# Tuning a nanobody against Cas2

The target is the bacterial CRISPR-associated endoribonuclease Cas2: MRVLLFFDLPMETPKERYFYNRFRRSLLKEGFIMQQKSVYTKLALNSSSVNLIKSRIKKDLPPNGLVQVLVVTERQFSSVDTFIGEVHYSNLDSTDRLIIL

The starting nanobody, numbered sequentially along its chain, is: QVQLQESGGGLVQAGGSLRLSCAASGSISGLSRLGWYRQAPGKLRELVAAIYQNGNIYYADSVKGRFTISRDNAKNTVYLQMNSLKAEDTAVYYCNARRLSLAGISEYWGQGTQVTVSS

Computed backbone of the complex, before any changes:
Amino acid sequence: MRVLLFFDLPMETPKERYFYNRFRRSLLKEGFIMQQKSVYTKLALNSSSVNLIKSRIKKDLPPNGLVQVLVVTERQFSSVDTFIGEVHYSNLDSTDRLIIL
Amino acid sequence: QVQLQESGGGLVQAGGSLRLSCAASGSISGLSRLGWYRQAPGKLRELVAAIYQNGNIYYADSVKGRFTISRDNAKNTVYLQMNSLKAEDTAVYYCNARRLSLAGISEYWGQGTQVTVSS
Repeated sequence: MRVLLFFDLPMETPKERYFYNRFRRSLLKEGFIMQQKSVYTKLALNSSSVNLIKSRIKKDLPPNGLVQVLVVTERQFSSVDTFIGEVHYSNLDSTDRLIIL
Repeated sequence: QVQLQESGGGLVQAGGSLRLSCAASGSISGLSRLGWYRQAPGKLRELVAAIYQNGNIYYADSVKGRFTISRDNAKNTVYLQMNSLKAEDTAVYYCNARRLSLAGISEYWGQGTQVTVSS
């Protein structure tokens, strides 16, 4: 399973930028990989891991904005079409069950 | 891909009210954020108010208690009710929309509407 997290957070004031950067750093500490600005992914072994990941995200939510989580299968994630842009290959990508865009 | 058109700007005396409208060319229910920016001459563009898809609302400190953002998804329209207007509220007001997707944030802008507050 792959956990997709994407967000639209306010960044207009120094306080908003502080919370924006704090949330981003917490995602990286939790093992999320930045696919692109405001789009983060993490590999999850099973539904219990997904629930734990969601619980940890809720603990560090910024005070304002939108944070969305979508869980997909690895097959669904590997089938993403890219019409514009570049596909980046992560070094965290293992040879077993992990394919990153 | 979303076109935005503002209306309702004009000249008003200090202490007065205006209601800005922003009509979208398509559905607004799927947009992550709808907002109003303003830019006075020689100033940076600033976010005035925003409403997120989940209902969270942001107001700049300078407008809290005086301005109200709202939306009507059936009419694909976002509103800014501006009460107790001050000379410092004089600016071009811009409607802004954001779409959040796996491609990140896409932004759409209106052409702007002038609000002038006479003292």

All structures and effects on binding described here are a model's predictions, plausible estimates that have not been measured.

## 1. L102W

L102W leaves the nanobody a stronger binder, by prediction, than the starting design. In CDR3, the binder's Leu102 rests against the target's Leu4 and Phe6 and forms a backbone hydrogen bond to Gln36. Tryptophan gives these up for a wider surface made of the target's Gln35, Val39, Thr41, Phe77 and Val80. Its broad ring probably covers more of this largely nonpolar patch than leucine can. The binder's Gln53 also gains a hydrogen bond to the target's Gln68. As the best design so far, this candidate becomes the parent sequence for the next change.

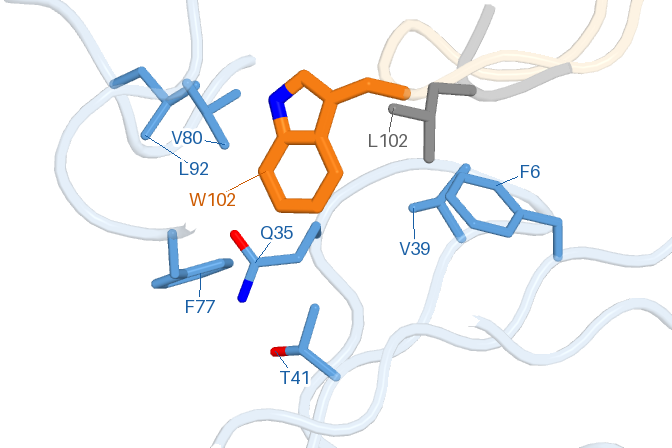
L102W, with the old side chain in gray, the new one in orange and target residues, including Gln35, Val39, Thr41, Phe77 and Val80, in blue. Dashes in these pictures mark polar contacts in a single prediction; the text counts only contacts that most of the models share.

## 2. I57T

In comparison to the parent sequence, the binder carrying I57T shows essentially no change in predicted affinity. The binder's Ile57, in CDR2, has no consistent contact with the target, and threonine only grazes the target's Asn64. With so little at stake, a polar side chain apparently serves as well as a nonpolar one. The change is not kept.

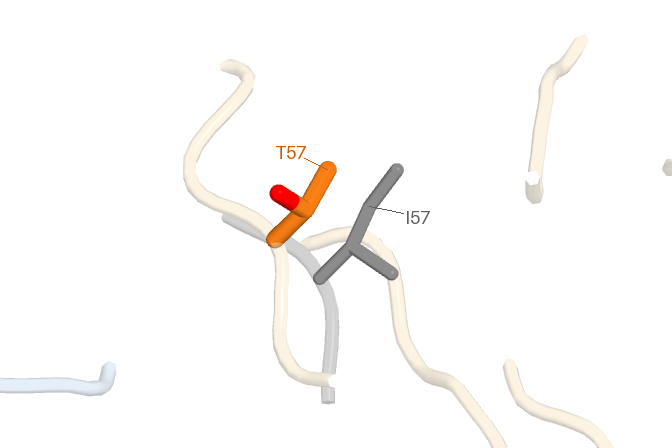
I57T, with no target residue near enough to be drawn.

## 3. Y58K

Seemingly, the Y58K variant's computed affinity is much higher than that of the parent sequence. The binder's Tyr58, in CDR2, only brushes the target's Glu12 and Glu16. Lysine lies along Glu16 and forms salt bridges with both glutamates, so the gain plausibly comes from engaging acidic groups that tyrosine leaves largely unused. The binder's Arg33 also pairs with Glu12, and its Asn56 gains a hydrogen bond to the target's Asn64. Y58K joins L102W in the parent sequence.

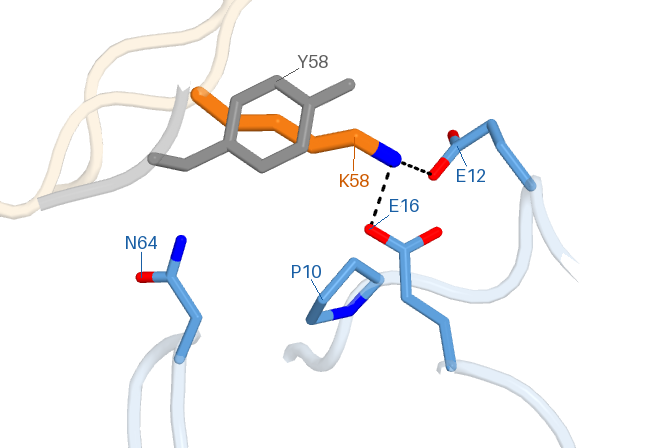
Y58K beside the target's Pro10, Glu12, Glu16 and Asn64.

## 4. W102I and A103Q

As a result of W102I and A103Q together, predicted affinity toward the target is lost. In this parent sequence, the binder's Trp102 touches the target's Leu4, Phe6, Gln35, Val39, Thr41, Phe77 and Ile84, of which isoleucine retains only Phe6. Next door in CDR3, Ala103 skims the target's Gln36, and glutamine adds just a faint contact with Phe83. The binder's Ile105 also leaves the target's Ser38. The smaller side chain at 102 is the likelier cause, but this candidate cannot separate the changes. Neither is kept.

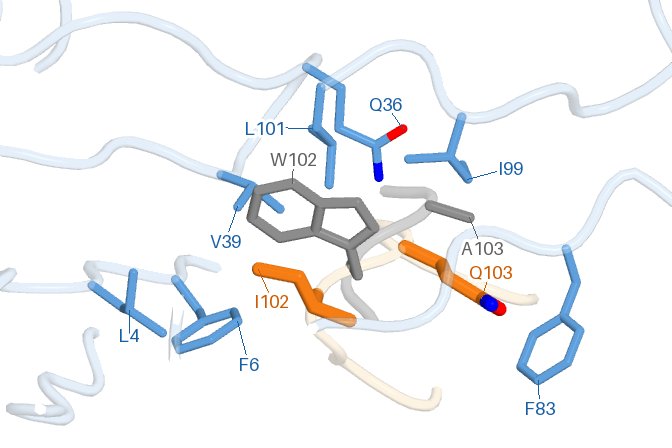
W102I and A103Q near the target's Leu4, Phe6, Gln36, Val39 and Phe83.

## 5. W102L

W102L leaves the nanobody a weaker binder in the model. Restored to CDR3, leucine reaches only the target's Phe6 and Val80, abandoning the wider patch that includes Val39, Thr41 and Phe77. This mirrors the first candidate and suggests that hydrophobic character alone is insufficient here: the side chain also needs breadth. Trp102 stays.

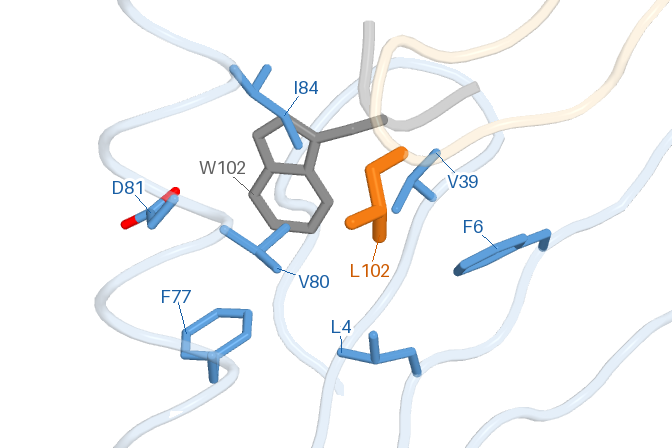
W102L among the target's Leu4, Phe6, Val39, Phe77, Val80 and Ile84.

## 6. I57T and K58W

In comparison to the parent sequence, the binder carrying I57T and K58W shows a large gain in predicted affinity. In CDR2, tryptophan trades lysine's salt bridges for close contact with the target's Pro10, Glu12 and Glu16, plus a hydrogen bond to Glu16. Thr57 forms a backbone hydrogen bond to the target's Asn64, which Ile57 only grazes. Elsewhere, the binder's Ser101 settles against the target's Tyr89, while its Arg33 loses the salt bridge to Glu12.

A positive charge is therefore not required at 58. An indole ring can cover proline and the carbon stems of the glutamates while still donating a hydrogen bond. Since I57T alone made little difference earlier, tryptophan may contribute more, but it is never tested without Thr57. Both changes enter the parent sequence.

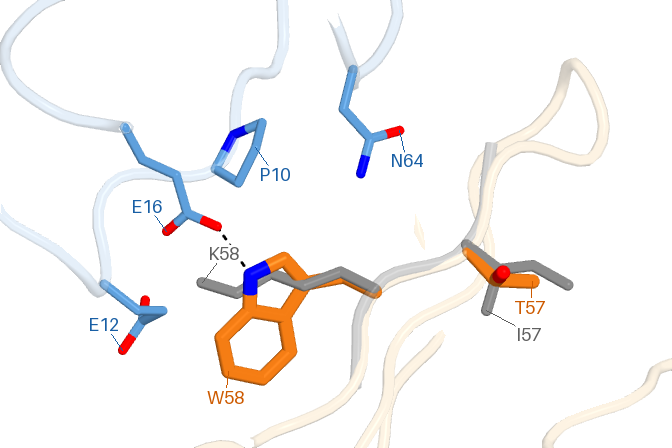
K58W and I57T near the target's Pro10, Glu12, Glu16 and Asn64, with the old binder laid onto the new pose.

## 7. N56S and W58Y

With N56S and W58Y, the variant's computed affinity appears much lower than that of the parent sequence. The binder's Ser56 keeps asparagine's hydrogen bond to the backbone of the target's Gly65 but loses the one to Asn64. Tyr58 still meets the target's Glu12 and Glu16, without tryptophan's hydrogen bond or its contact with Pro10. The binder's Tyr52, Thr57 and Ser101 also let go of the target's Leu66, Asn64 and Tyr89, respectively. Both smaller side chains may loosen the hold of CDR2, in unknown shares. Neither change is kept.

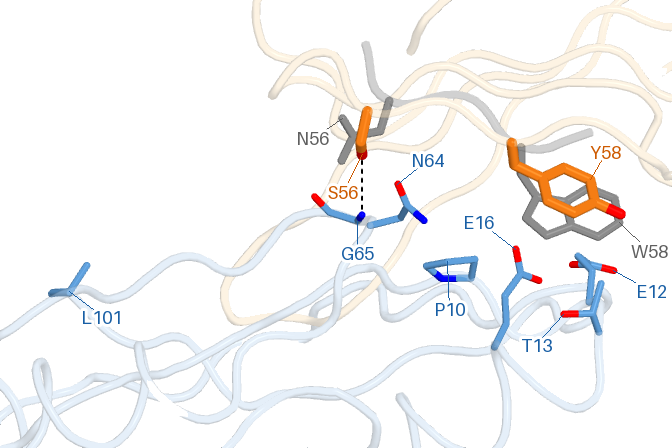
W58Y and N56S near the target's Pro10, Glu12, Glu16, Asn64 and Gly65.

## 8. R98G

As a result of R98G, a great deal of predicted affinity is lost. The binder's Arg98, in CDR3, forms a salt bridge with the target's Asp8. With glycine, the model cannot place the binder reliably, so there are no new contacts to read. Removing the side chain probably deprives Asp8 of its countercharge and may also make the loop floppier. Arg98 stays.

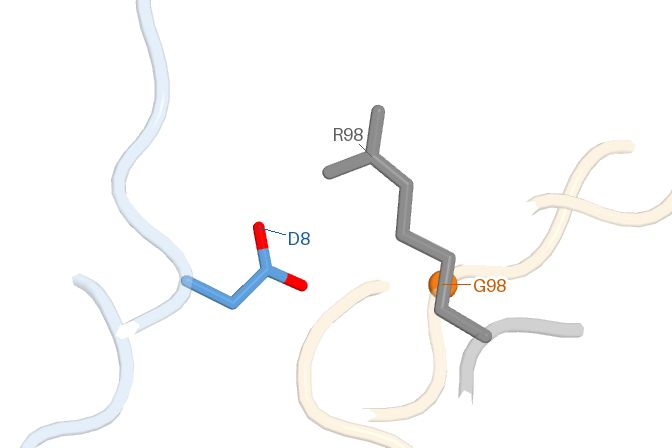
R98G beside the target's Asp8.

## 9. S32A and I105F

S32A and I105F together leave the nanobody a far weaker binder, according to the prediction. The binder's Ser32, in CDR1, hydrogen-bonds to the target's Asp8, and Ile105, in CDR3, leans against the same residue. The variant has no dependable modelled arrangement. Alanine lacks the hydroxyl for that bond and phenylalanine may crowd the site, so either or both could be responsible. The parent sequence is retained.

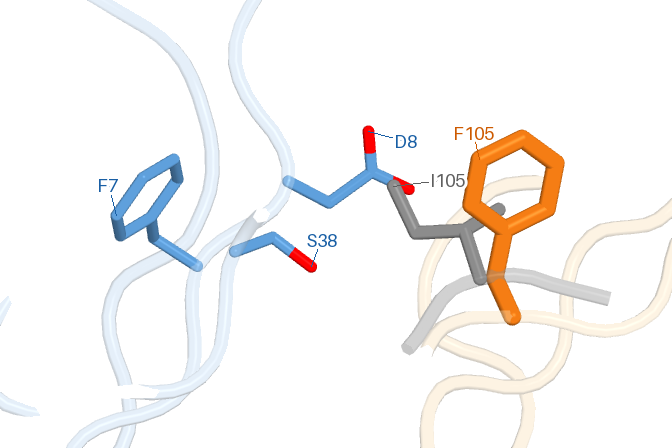
I105F near the target's Phe7, Asp8 and Ser38, with the variant laid onto the earlier design's pose.

## 10. L100F

In comparison to the parent sequence, the binder carrying L100F shows a large loss of predicted affinity. In CDR3, the binder's Leu100 nestles against the target's Phe6 and Phe7 and makes a backbone hydrogen bond to the target's Arg97. Phenylalanine might seem a natural partner for those rings, yet the binder's placement becomes uncertain. The space may be too tight for a larger, rigid side chain. The change is dropped.

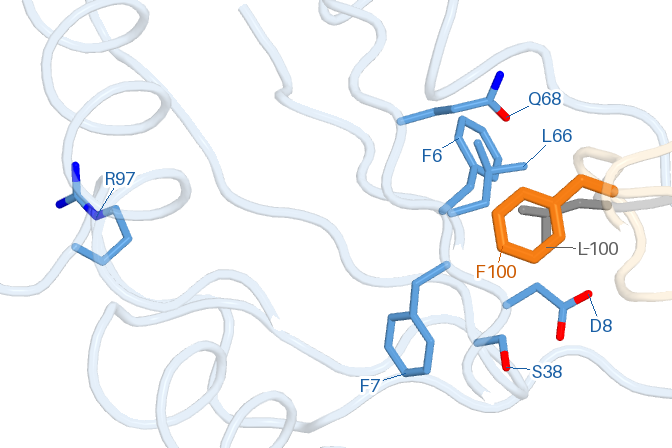
L100F among the target's Phe6, Phe7, Asp8, Leu66 and Arg97.

## 11. L100S

The L100S variant's computed affinity is, it seems, much lower than that of the parent sequence. Again no trustworthy complex emerges. Small, polar serine is unlikely to replace leucine's nonpolar contact with the target's Phe6 and Phe7. Taken with L100F, this suggests a site that needs filling by a hydrophobic side chain of about leucine's size and shape. Leu100 stays.

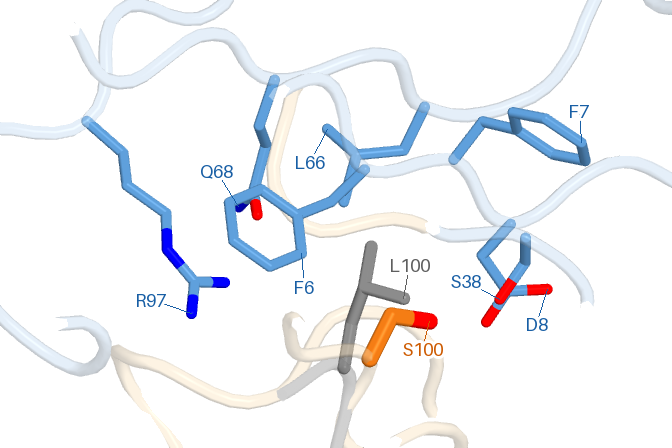
L100S near the target's Phe6, Phe7 and Arg97, with the variant laid onto the earlier design's pose.

## 12. T57I and G104H

As a result of T57I and G104H, predicted affinity falls sharply. In the parent sequence, the binder's Thr57 makes its backbone hydrogen bond to the target's Asn64, while Gly104, in CDR3, lightly touches the target's Gln36, Lys37 and Val39. The model finds no convincing fit for the variant. Earlier designs tolerate Ile57, which casts suspicion on histidine: it may lack room or disturb a turn that needs glycine. That remains an inference, since G104H is not tested alone. Neither change is kept.

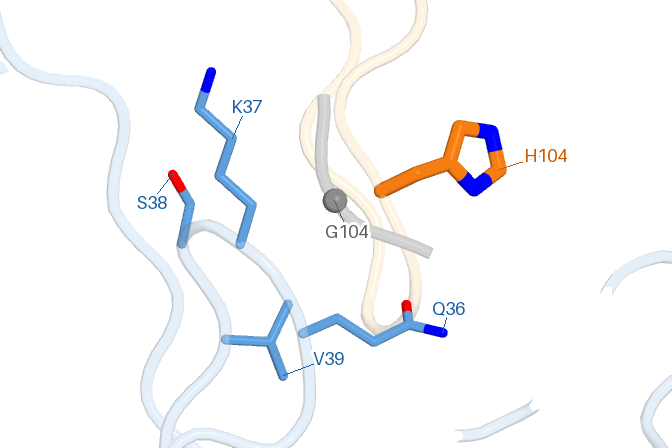
G104H beside the target's Gln36, Lys37, Ser38 and Val39.

## 13. R33Q

R33Q leaves the nanobody a much weaker predicted binder. The binder's Arg33, in CDR1, has only a glancing contact with the target's Asp8, yet with glutamine the model no longer settles on a binding position. The contacts do not explain so large an effect. Arginine's charge may help near this acidic surface, or its side chain may support the binder's own loops. Arg33 stays.

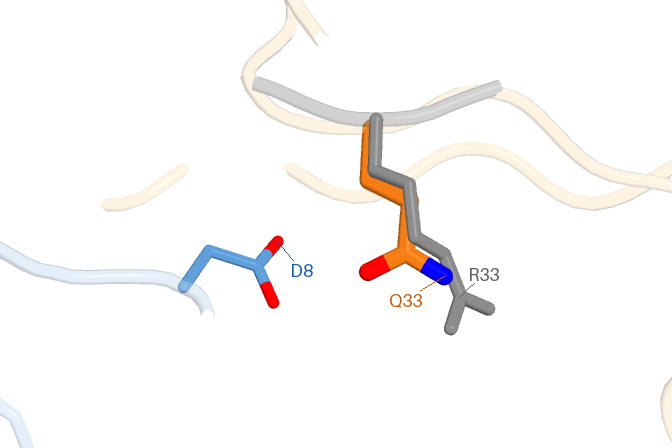
R33Q near the target's Asp8, with the variant laid onto the earlier design's pose.

## 14. I105Q

In comparison to the parent sequence, the binder carrying I105Q shows a steep loss of modelled affinity. The binder's Ile105 sits firmly against the target's Asp8, whereas glutamine only skirts Phe7, Asp8, Lys37 and Ser38. Farther away, the binder's Asn56 loses its hydrogen bond to the target's Asn64, and Ser101 parts from the target's Tyr89. Even beside a charged residue, a compact, branched side chain appears to fit better than a flexible polar one. The change is dropped.

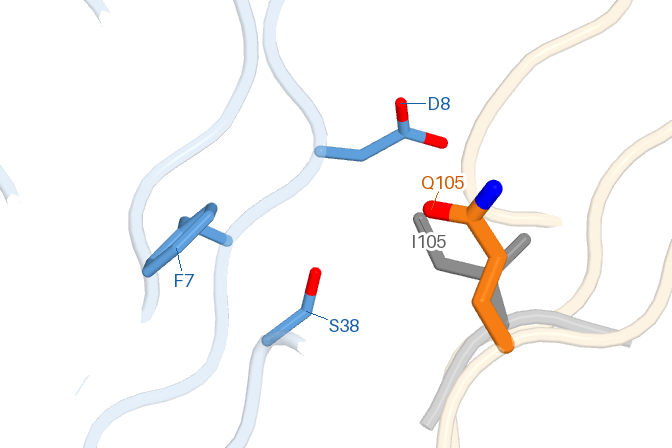
I105Q beside the target's Phe7, Asp8 and Ser38.

## 15. N56E

Seemingly, the N56E variant's predicted affinity is far below that of the parent sequence. In CDR2, the binder's Asn56 hydrogen-bonds to the target's Asn64 and to the backbone of Gly65. With glutamate, the modelled complex is too uncertain to interpret. Glutamate is longer, negatively charged and normally unable to donate a hydrogen bond from its side chain, any of which could upset this pairing. Asn56 stays.

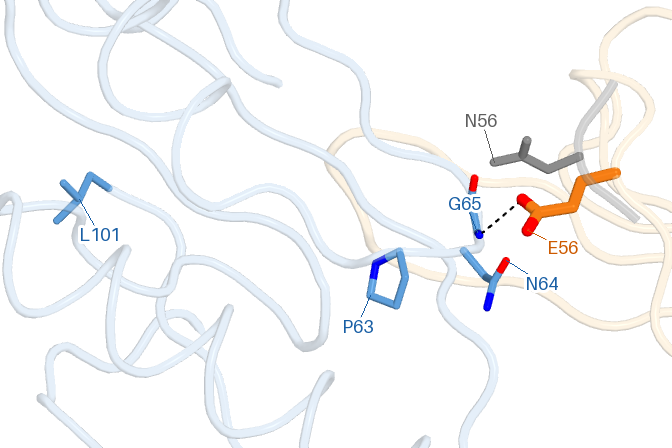
N56E near the target's Pro63, Asn64, Gly65 and Leu101.

## 16. Y52H

As a result of Y52H, much of the computed affinity toward the target is lost. The binder's Tyr52, in CDR2, spans the target's Asp8, Gly65 and Leu66. Histidine meets Pro10 instead, and the binder shifts on the target. Its Gln53 loses the hydrogen bond to the target's Gln68, and its Asn54 detaches from Gly65 and Leu66. New contacts from the binder's Leu100 to Leu66 and from Trp102 to the target's Phe6 do not compensate. Tyrosine's larger ring probably helps seat the whole loop, and it is retained.

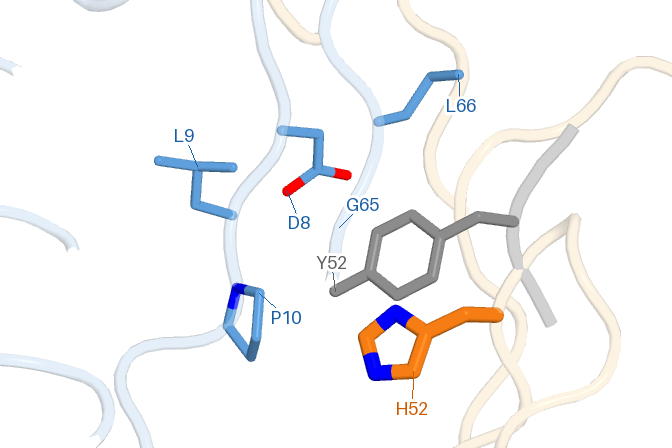
Y52H among the target's Asp8, Pro10, Gly65 and Leu66.

## 17. W102I

W102I by itself leaves the nanobody a far weaker binder in the prediction. The binder's Trp102 now touches the target's Leu4, Gln35, Val39, Thr41, Phe77, Val80, Tyr89 and Leu92. Isoleucine manages only Phe6, Val80 and a backbone hydrogen bond to Gln36, and the neighboring Ser101 loses the target's Tyr89. In this parent sequence, then, isoleucine is harmful without A103Q, probably because, like leucine, it covers too little of the patch. Trp102 stays.

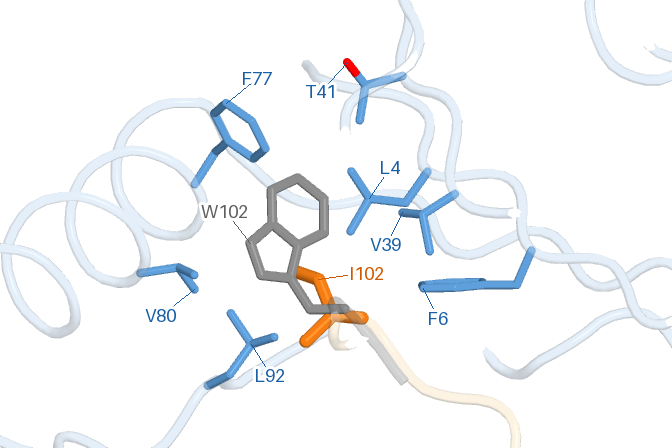
W102I among the target's Leu4, Phe6, Val39, Thr41, Phe77, Val80 and Leu92.

## The resulting design

The best design overall is candidate 6, which differs from the start by I57T, Y58W and L102W. It is predicted to bind far more strongly than the starting nanobody, with a confidently modelled interface.

Its sequence is: QVQLQESGGGLVQAGGSLRLSCAASGSISGLSRLGWYRQAPGKLRELVAAIYQNGNTWYADSVKGRFTISRDNAKNTVYLQMNSLKAEDTAVYYCNARRLSWAGISEYWGQGTQVTVSS

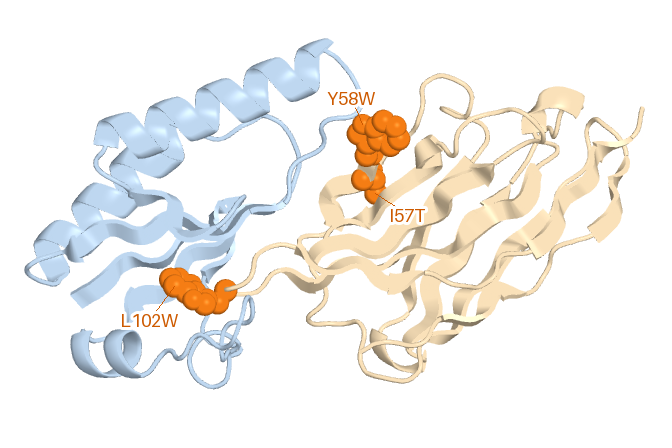
The whole final complex, with the target in pale blue, the binder in pale orange and the side chains that differ from the start as orange spheres.

## What Cas2 wants from a binder

The predictions favor tryptophan on two separate patches. At binder position 102, it covers the largely nonpolar surface around the target's Val39, Phe77 and Val80, where leucine and isoleucine fall short. At 58, tested alongside Thr57, it lies over the target's Pro10, Glu12 and Glu16. Lysine also improves on tyrosine there, suggesting that this position rewards a side chain that engages the glutamates.

Elsewhere, the predictions favor keeping the original fit. The target's Asp8 is surrounded by the binder's charged Arg98, hydrogen-bonding Ser32 and branched Ile105, although Ser32 is never tested alone. Arg33 is worth keeping despite its slight contact. Binder position 100 suits a medium-sized aliphatic side chain against the target's Phe6 and Phe7. In CDR2, Tyr52 supplies a large ring and Asn56 a neutral hydrogen-bonding group for the target's loop from Asn64 to Leu66.

On this computed evidence, avoid removing the positive charges at binder positions 33 and 98, shrinking the rings at 52 and 102, placing an acid at 56, a polar side chain at 100 or 105, or phenylalanine at 100. Extra bulk at 104 and 105 is also suspect, though it is only seen in combination with other changes.